# Reading an Interface: A Nanobody Against a TPM Domain Protein

## The target and its site

The target was a TPM domain-containing protein from Pseudomonadota; the sequence used may be only one domain of it. The family takes its name from TLP18.3, Psb32 and MOLO-1, proteins that share this domain.

Target sequence: MRIFLLTLFLLTPAFYAQANTELPDKSQKPIERVVLQSQTTDEVPSIDQAHSLIADYRADPVSDAGARALSKLITFAEKSDSVKVVLKMKDMPWREDDRVTVGINKFVLAAYIIGSIDSELKESSYEKARCSGMSEIISSLNKLKDRIDEVQYDIVLEDINKANNDGKCDLSGI

The binder was a nanobody, a single antibody domain that reaches its target mainly through three loops, CDR1, CDR2 and CDR3. Residues are numbered sequentially along each chain, not by an antibody scheme.

Starting binder sequence: QVQLQESGGGLVQPGGSLRLSCAASGTGFLSDNMGWYRQAPGKERELVASIMSGFILLYAESVEGRFTISRDNVKNTLYLQMNSLKPEDTAMYYCRDYDTGSWGQGTQVTVSS

A model of the two together, with the target as the first chain:
């Protein structure tokens, strides 16, 4: 019952807005402060700046600098019309799991989006963007290993392995 | 608020195609956060596809690879291209603007042999 409600709730823009302002983090881990909202500015990053922002995000995804880079990358994707990110519900089973908090869901979604953007800037390919998105989730979670609830970490990693059951993505070196 | 009107539904054979449109009318514009839902008789309304923040495309598993959501900002119109239609796609289809909470009145899609 709760898994069914979280899946529908997590996939709407209203959920993203509310998750930034209203839902408490029960785990007391700091990761739930990652924000998936663009800055309301006139400045739209160039493609070259988007590459630099991806590097800034990756350096520390949960830092203030990483959060600013993420916000600017969302603005780039929103306004530049340079990329589209395709999400398929089967690739993110943890969104239906009551044990995965809103904050972790937002964090892994942001990581998937960043990895997808990076791939789409190089080549328009859903399969490559999917693999890059999954890789980004693993890499970002590993940088937060000491700061994220171990149960949620394990659920997301197991679900990524299930989503990659065809073995088309090489996720072994992450 | 945005007034939404769907069109493009109809009766089609299995394997056929339809393109649904959702236009904003009056003084409103479509937001960057739009979705398509469907409701079959006796079932709950379910998400089919959405576009979030103008660049994030999400598809329900039942329609992936067959349906494509898109938007034309010049025409202020949201589209759902539906290919390889199956009888289980038979439903009333609704567009939604997530920012305003508005729904269209729906357009019927019937897939029958």
């Amino acid at each position: 019952m709760r898994i069914f409600l979280l899946t529908l709730f997590l996939l709407t823009p209203a959920f993203y807005a509310q998750a930034n302002t209203e839902l408490p983090d029960k785990s007391q881990k700091p990761i739930e402060r990652v924000v998936l909202q663009s800055q309301t500015t006139d400045e739209v990053p160039s493609i070259d700046q988007a590459h630099s922002l991806i590097a800034d995000y990756r350096a520390d995804p949960v830092s203030d600098a990483g959060a600013r880079a993420l916000s600017k990358l969302i603005t780039f994707a929103e306004k530049s019309d340079s990329v589209k990110v395709v999400l398929k519900m089967k690739d993110m089973p943890w969104r239906e799991d009551d044990r995965v908090t809103v904050g972790i869901n937002k964090f892994v979604l942001a990581a998937y989006i960043i990895g997808s953007i990076d791939s789409e800037l190089k080549e328009s390919s859903y399969e490559k963007a999917r693999c890059s998105g999954m890789s980004e989730i693993i890499s970002s979670l590993n940088k937060l290993k000491d700061r994220i609830d171990e149960v949620q970490y394990d659920i997301v990693l197991e679900d990524i392995n299930k989503a990659n059951n065809d073995g088309k993505c090489d996720l072994s070196g992450i | 608020q945005v007034q939404l009107q769907e069109s493009g539904g109809g009766l089609v054979q299995p394997g056929g195609s339809l393109r649904l449109s959702c236009a904003a009318s009056g003084t409103g514009f479509l937001s960057d956060n739009m979705g398509w839902y469907r409701q079959a008789p006796g079932k709950e309304r379910e998400l089919v596809a959405s576009i979030m923040s103008g660049f994030i495309l999400l598809y329900a598993e039942s329609v992936e690879g067959r349906f494509t959501i898109s938007r034309d900002n010049v025409k202020n119109t949201l589209y759902l291209q539906m290919n390889s239609l199956k009888p289980e796609d038979t439903a009333m289809y609704y567009c939604r603007d997530y920012d305003t909470g508005s729904w269209g009145q729906g357009t019927q899609v019937t897939v029958s042999s």

Structures and binding outcomes alike were computed by a model judging the interface; nothing here was measured.

The starting site centered on a target strand, Val85 to Leu87, and a neighboring helix carrying Ile74, Ala77 and Glu78. The binder's CDR2 did most of the work. Its Phe55 sat against Ile74, Ala77, Glu78, Val85 and Ile113, while Phe55, Leu57 and Tyr59 formed backbone-to-backbone hydrogen bonds with the strand. At the edge, the binder's Glu64 made salt bridges with the target's Lys88 and Lys90. In CDR1, the binder's Asp32 lay close to the target's Glu78, two negative charges side by side.

Each mutant below was built on the running best, the most favorable design found up to that point. For each one, try to guess the outcome from the old contacts before reading on.

## G54E/F55Y

This mutant carried two neighboring CDR2 replacements. Gly54 had made a hydrogen bond to the target's Lys84 through its own backbone. Phe55 filled the largely nonpolar pocket described above and bonded to Val85 through its backbone.

The thing to know about G54E/F55Y is that it was predicted to weaken the interaction with the target, and by a wide margin. The running best stayed as it was. The model gave no reliable placement for the new side chains, so there were no new contacts to read. Glu54 may have suffered from bringing negative charge near Glu78, but the pair alone cannot say which replacement did the harm.

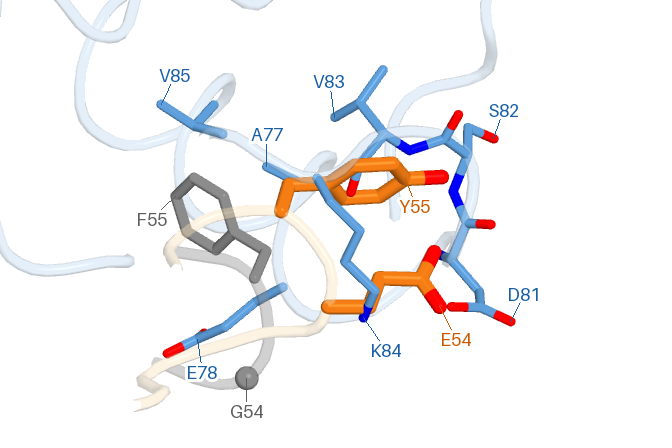
Close-up of G54E/F55Y laid onto the earlier design's pose, with the old side chains in gray, the new ones in orange and target residues including Glu78, Lys84 and Val85 in blue. Only one of the repeated predictions is pictured each time, with dashes for its possible hydrogen bonds; the description keeps to bonds found in a majority of the models.

## F55Y

Here the tyrosine was tried alone. Phe55 still packed against Ile74, Ala77, Glu78, Val85 and Ile113, and Tyr55 differed from it only by an added hydroxyl.

Binding strength for the F55Y variant seemed, in the predictions, far lower than for the running best, which was kept. Again the interface could not be modelled with confidence. The likely reason is that the hydroxyl put a polar group into mostly nonpolar surroundings.

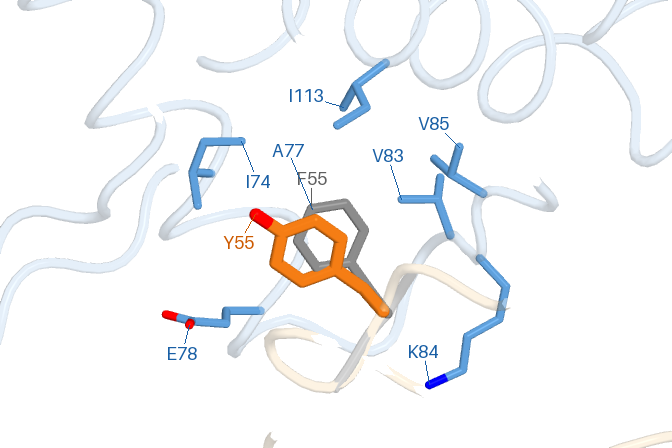
Close-up of F55Y laid onto the earlier design's pose, with target residues including Ile74, Ala77, Val85 and Ile113.

## N33I/G54V

This mutant joined a CDR1 replacement to one in CDR2. Asn33 had no steady contact with the target. Gly54 held its backbone hydrogen bond to Lys84.

With N33I/G54V, the binder was expected to bind the target much less avidly, so the running best did not change. No trustworthy pose emerged, and the earlier contacts do not explain the size of the drop. Both replacements swapped a small or polar residue for a greasy one, but their effects cannot be separated.

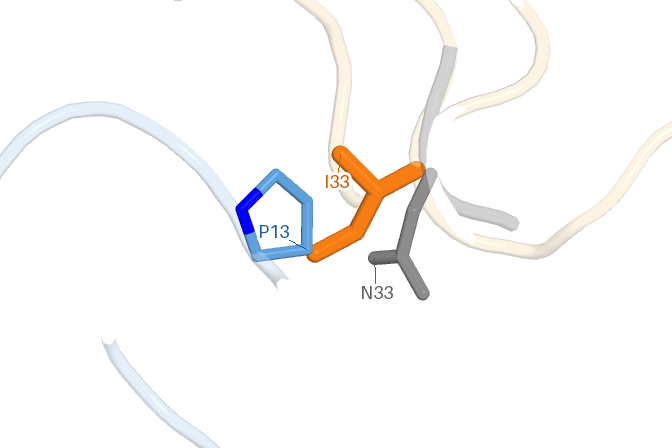
Close-up of N33I from the N33I/G54V mutant, laid onto the earlier design's pose, with the target's Pro13.

## G28A/S53R

Gly28, in CDR1, touched nothing steadily on the target. Ser53, in CDR2, rested against the target's Glu78. The replacements added a methyl group at 28 and a long, positively charged side chain at 53.

G28A/S53R made binding stronger, as computed, and this mutant became the running best. The binder shifted in its pose, and Arg53 formed a salt bridge with Glu78. Ala28 still made no steady contact. Opposite charges meeting at Glu78 probably helped, although the two replacements were never tested apart.

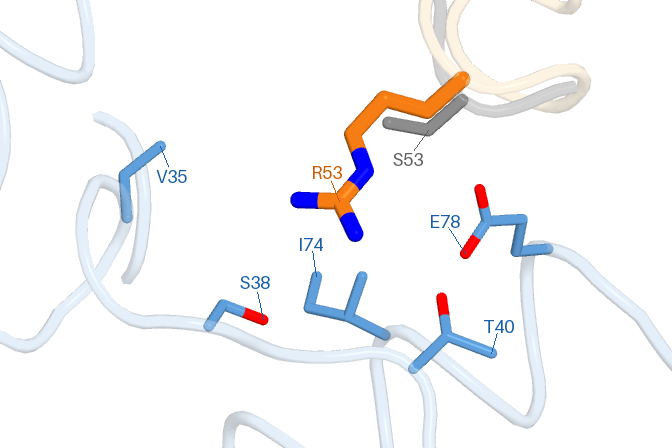
Close-up of S53R from the G28A/S53R mutant, with target residues including Val35, Ser38, Thr40 and Glu78.

## R53P/F55Y

Both replacements fell in CDR2. Arg53 held its new salt bridge with Glu78. Phe55 packed against Ile74, Ala77, Glu78 and Val85 and kept its backbone bond to Val85.

Against the target, the R53P/F55Y form was predicted to perform far worse than the running best, which carried on unchanged. The model could not settle the mutant at the site. Proline has no charge to offer Glu78, a plausible part of the loss, but F55Y had already scored badly alone on the starting design.

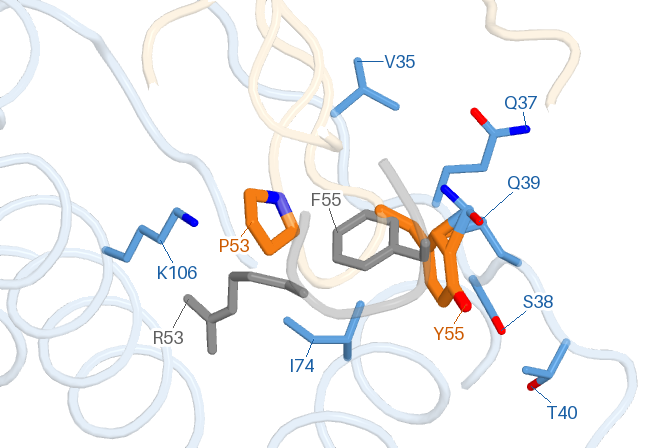
Close-up of R53P/F55Y, with target residues including Val35, Ser38, Thr40 and Ile74.

## F55H

This single replacement kept a ring at position 55 but made it smaller and more polar. The old Phe55 contacts were those just described: Ile74, Ala77, Glu78 and Val85.

The thing to know about F55H is that it was predicted to weaken the interaction with the target severely. The running best was retained. With no dependable pose, the contacts of His55 are unknown. As with tyrosine, added polarity is the likeliest problem.

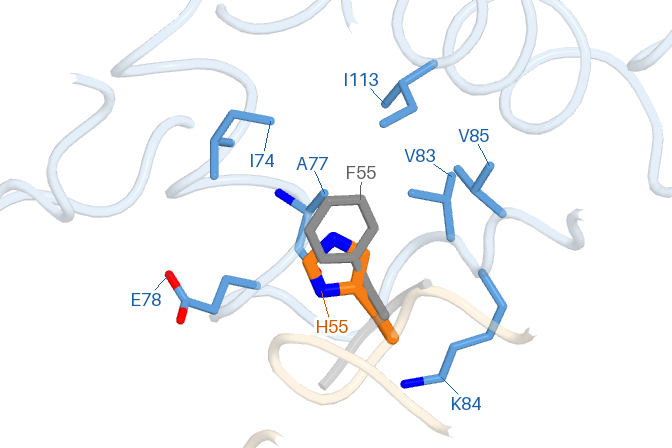
Close-up of F55H laid onto the earlier design's pose, with target residues including Ile74, Ala77, Glu78 and Val85.

## F55P/R96N

Phe55 was replaced again, this time together with Arg96 in CDR3. Phe55 had its usual pocket and its backbone bond to Val85; Arg96 had no steady contact at this stage.

Binding strength for the F55P/R96N variant seemed far lower than for the running best, by the model's estimate, and the design was not carried forward. The predicted complex was too uncertain to interpret. Proline is smaller than phenylalanine and has no aromatic ring, so it would probably fill the pocket poorly, though R96N may have contributed.

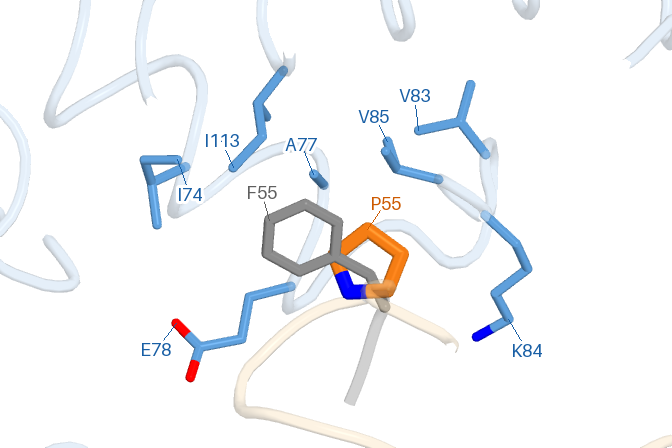
Close-up of F55P from the F55P/R96N mutant, laid onto the earlier design's pose, with target residues including Ile74, Ala77, Val85 and Ile113.

## D32P

This mutant changed CDR1 alone. Asp32 sat near the target's Glu78, where like charges would be expected to repel. Proline is uncharged.

With D32P, the binder was expected to bind the target more avidly, and it became the running best. The pose shifted, leaving Pro32 with only slight contact to Glu78. Some contacts were even lost: Tyr59's backbone bond to Leu87 and Glu61's packing on Lys90. Since Pro32 gained little of its own, relief from the charge clash is the simplest inference.

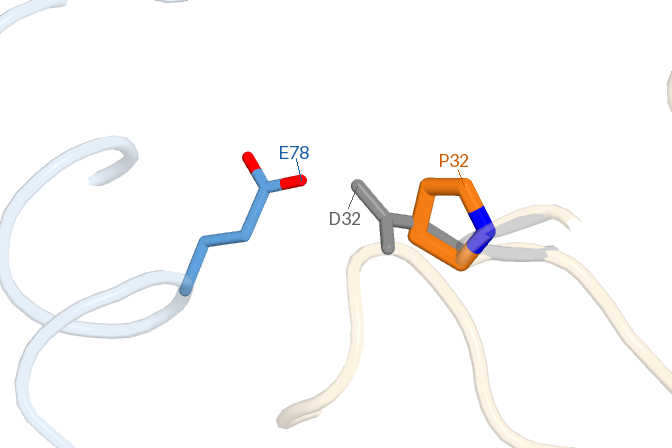
Close-up of D32P, with the old binder laid onto the new pose and the target's Glu78.

## I56L/L57K

These were adjacent CDR2 replacements. Ile56 packed on Val35 and Leu87. Leu57 packed on Val86 and shared backbone hydrogen bonds with Val85 and Leu87.

I56L/L57K made binding much weaker in the predictions, and the running best held its place. The mutant had no clear computed pose. Lysine's charge may have suited the nonpolar contact with Val86 badly, while I56L, a milder change, cannot be judged from this pair.

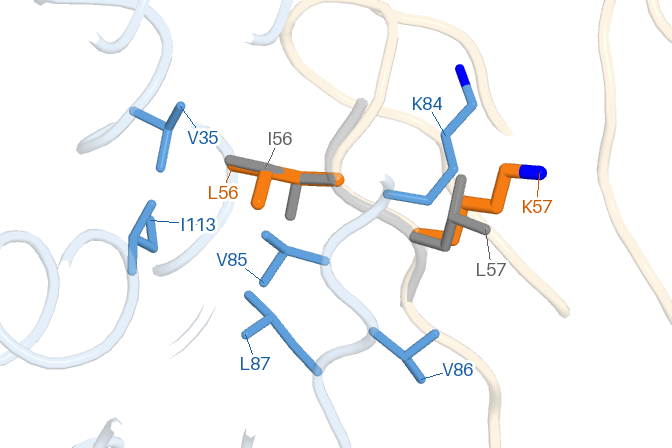
Close-up of I56L/L57K laid onto the earlier design's pose, with target residues including Val35, Val85, Val86 and Leu87.

## P32I/D99R

Pro32, the recent CDR1 replacement, made only slight contact with Glu78. Asp99, in CDR3, had no steady contact at all.

Against the target, the P32I/D99R form was predicted to perform on a par with the running best, so it was not carried forward. Ile32 now packed on Glu78, while Arg99 still reached nothing steadily. The pose shifted: Leu57 gained packing on Lys84 and Tyr59 regained its backbone bond to Leu87, but Arg53 lost its packing on Glu78. These gains and losses may have roughly balanced.

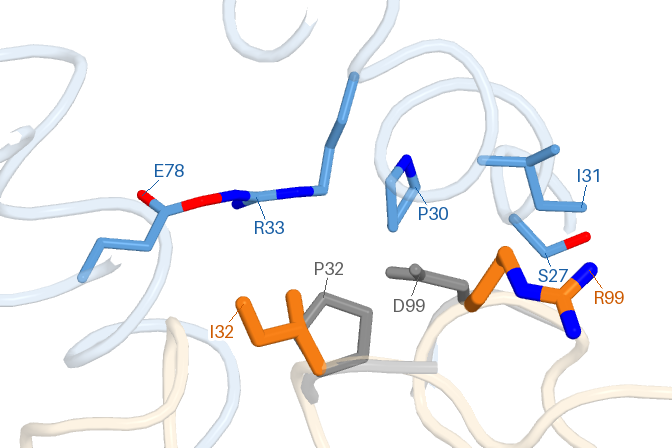
Close-up of P32I/D99R, with the old binder laid onto the new pose and target residues including Ser27, Ile31 and Glu78.

## R53L/L57V

In the running best, Arg53 had become a hub. Its side chain bonded to the backbone of Val35 and Ser38 and to Thr40, packed on Val35, Leu36 and Glu78, and kept the salt bridge with Glu78. Leu57 retained its strand bonds and its packing on Val86.

The thing to know about R53L/L57V is that it was predicted to weaken the interaction with the target greatly. The running best remained. No new contacts could be assigned with confidence. Leucine cannot replace arginine's charge or hydrogen bonds, which probably mattered, but the smaller Val57 may share the blame.

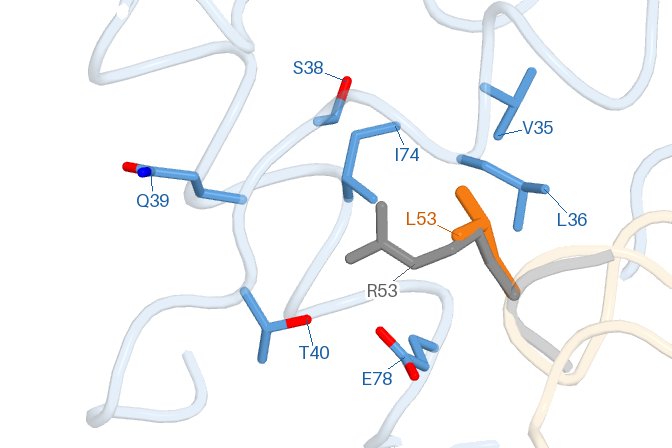
Close-up of R53L from the R53L/L57V mutant, laid onto the earlier design's pose, with target residues including Val35, Leu36, Ser38 and Glu78.

## F55I

This replacement asked whether a greasy side chain without a ring would do. Phe55 packed on Ile74, Ala77, Glu78, Val85 and Ile113.

Binding strength for the F55I variant seemed far lower than for the running best, as modelled, and the earlier design was kept. The model again found no firm placement. Because isoleucine is nonpolar, polarity cannot be the whole story at 55; the ring and its size probably count too.

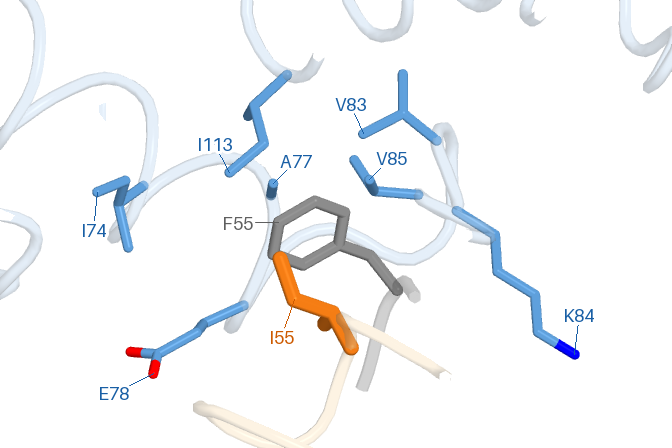
Close-up of F55I, with target residues including Ile74, Ala77, Val85 and Ile113.

## R53T/F55K

Two CDR2 anchors changed at once: Arg53, with its salt bridge and hydrogen bonds, and Phe55, with its pocket.

With R53T/F55K, the binder was expected to bind the target far less avidly, and the running best stood. The pose was not credible enough to read. Threonine gives up the positive charge facing Glu78, while lysine puts one into the pocket; either could hurt, and the pair does not divide the loss.

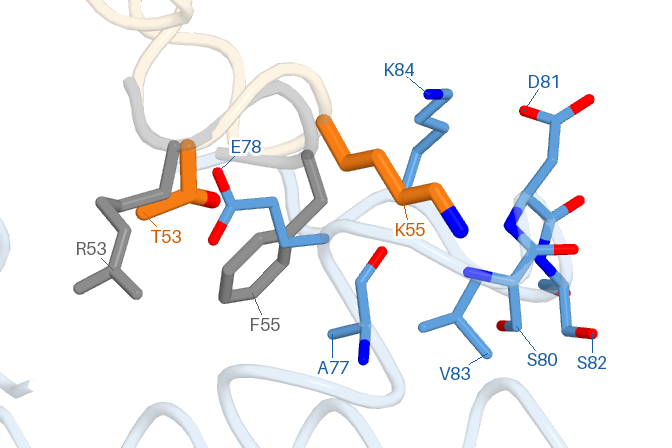
Close-up of R53T/F55K laid onto the earlier design's pose, with target residues including Ala77, Glu78 and Lys84.

## G54R/L57W

Gly54 still made its backbone hydrogen bond to Lys84. Leu57 packed on Val86 and bonded to the strand through its backbone. The replacements brought a long, charged side chain and a large aromatic one.

G54R/L57W made binding stronger, according to the model, and became the running best. Trp57 kept both strand bonds and packed on Lys84 as well as Val86. Arg54 made only slight contact with Glu78, and the old bond from position 54 to Lys84 was gone. Elsewhere, Tyr37 gained a hydrogen bond to Glu32, Leu47 packed on Glu32, and Met52 packed on Val35. Tryptophan's larger surface is a likely contributor, but the two replacements were not separated.

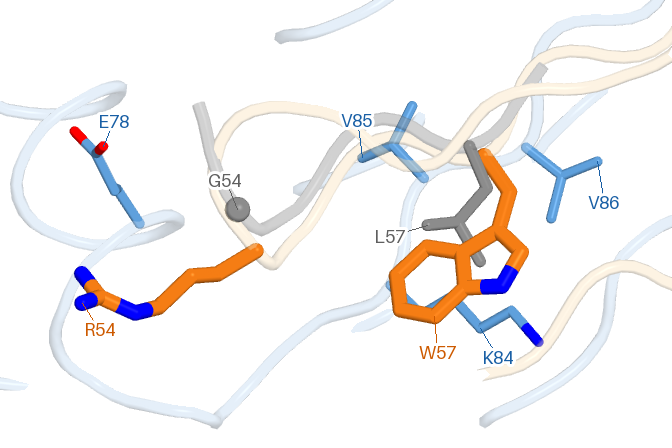
Close-up of G54R/L57W, with the target's Glu78, Lys84, Val85 and Val86.

## R53S/W57L

This mutant returned positions 53 and 57 to their starting residues while keeping Arg54. Arg53 had bonded to the backbone of Val35, Leu36 and Ser38 and paired with Glu78. Trp57 had packed on Lys84 and Val86.

Against the target, the R53S/W57L form was predicted to perform far worse than the running best, which was kept. Ser53 made only slight contact with Glu78, and Leu57 lost the packing on Lys84. The pose shifted so that Arg54 formed a salt bridge with Glu78 and Phe55 touched Ile113, but contacts from Asn33 and Tyr37 disappeared. The new salt bridge apparently did not make up for what was lost.

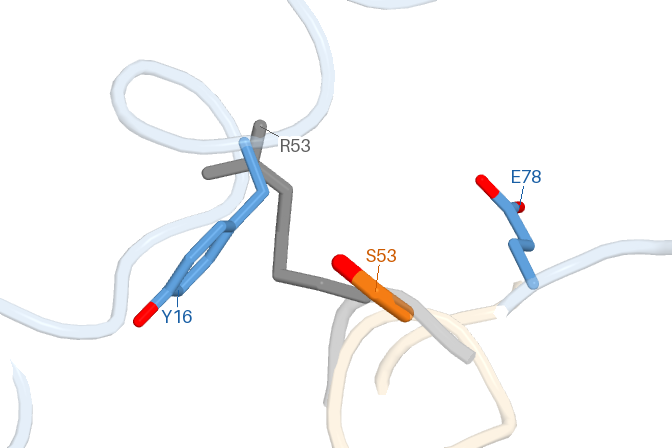
Close-up of R53S from the R53S/W57L mutant, with the old binder laid onto the new pose and the target's Tyr16 and Glu78.

## The overall best design

The best design was the G54R/L57W mutant, which also carried G28A, S53R and D32P. It was predicted to bind far better than the starting design, with a confidently modelled interface. Whether it binds in reality is unknown.

Final binder sequence: QVQLQESGGGLVQPGGSLRLSCAASGTAFLSPNMGWYRQAPGKERELVASIMRRFIWLYAESVEGRFTISRDNVKNTLYLQMNSLKPEDTAMYYCRDYDTGSWGQGTQVTVSS

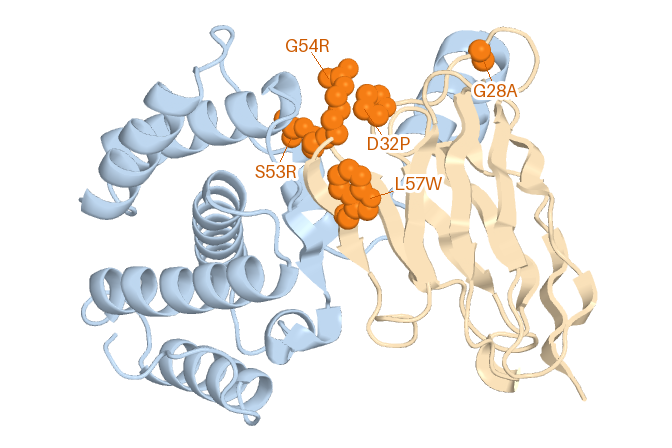
The whole final complex, with the target in pale blue, the binder in pale orange and the side chains that differ from the start as orange spheres.

## What this target wants from a binder

The predictions favor a CDR2 that lies along the target's Val85 to Leu87 strand and presses phenylalanine at 55 into the pocket beside it. This is the firmest lesson: tyrosine, histidine and isoleucine each failed alone in the predictions, and proline and lysine failed in pairs. The position appears to need a ring that is both large and nonpolar.

Position 53 favors arginine, which can meet Glu78's charge and hydrogen-bond to the nearby target backbone. Proline, leucine, threonine and serine all fared far worse there, but always alongside a second replacement, so the case is strong without being isolated. At 57, a large nonpolar side chain looks best. Tryptophan appeared in the winning pair, while lysine, valine and a return to leucine appeared in losing ones, again never alone.

Position 32 should avoid negative charge near Glu78. Proline helped by itself, and isoleucine, paired with D99R, was about as good. Position 54 is less settled: arginine was accepted beside Trp57, whereas glutamate and valine came in losing pairs. At the edge of the site, the binder's Glu64 suits the target's Lys88 and Lys90 and is worth keeping, though no mutant tested it.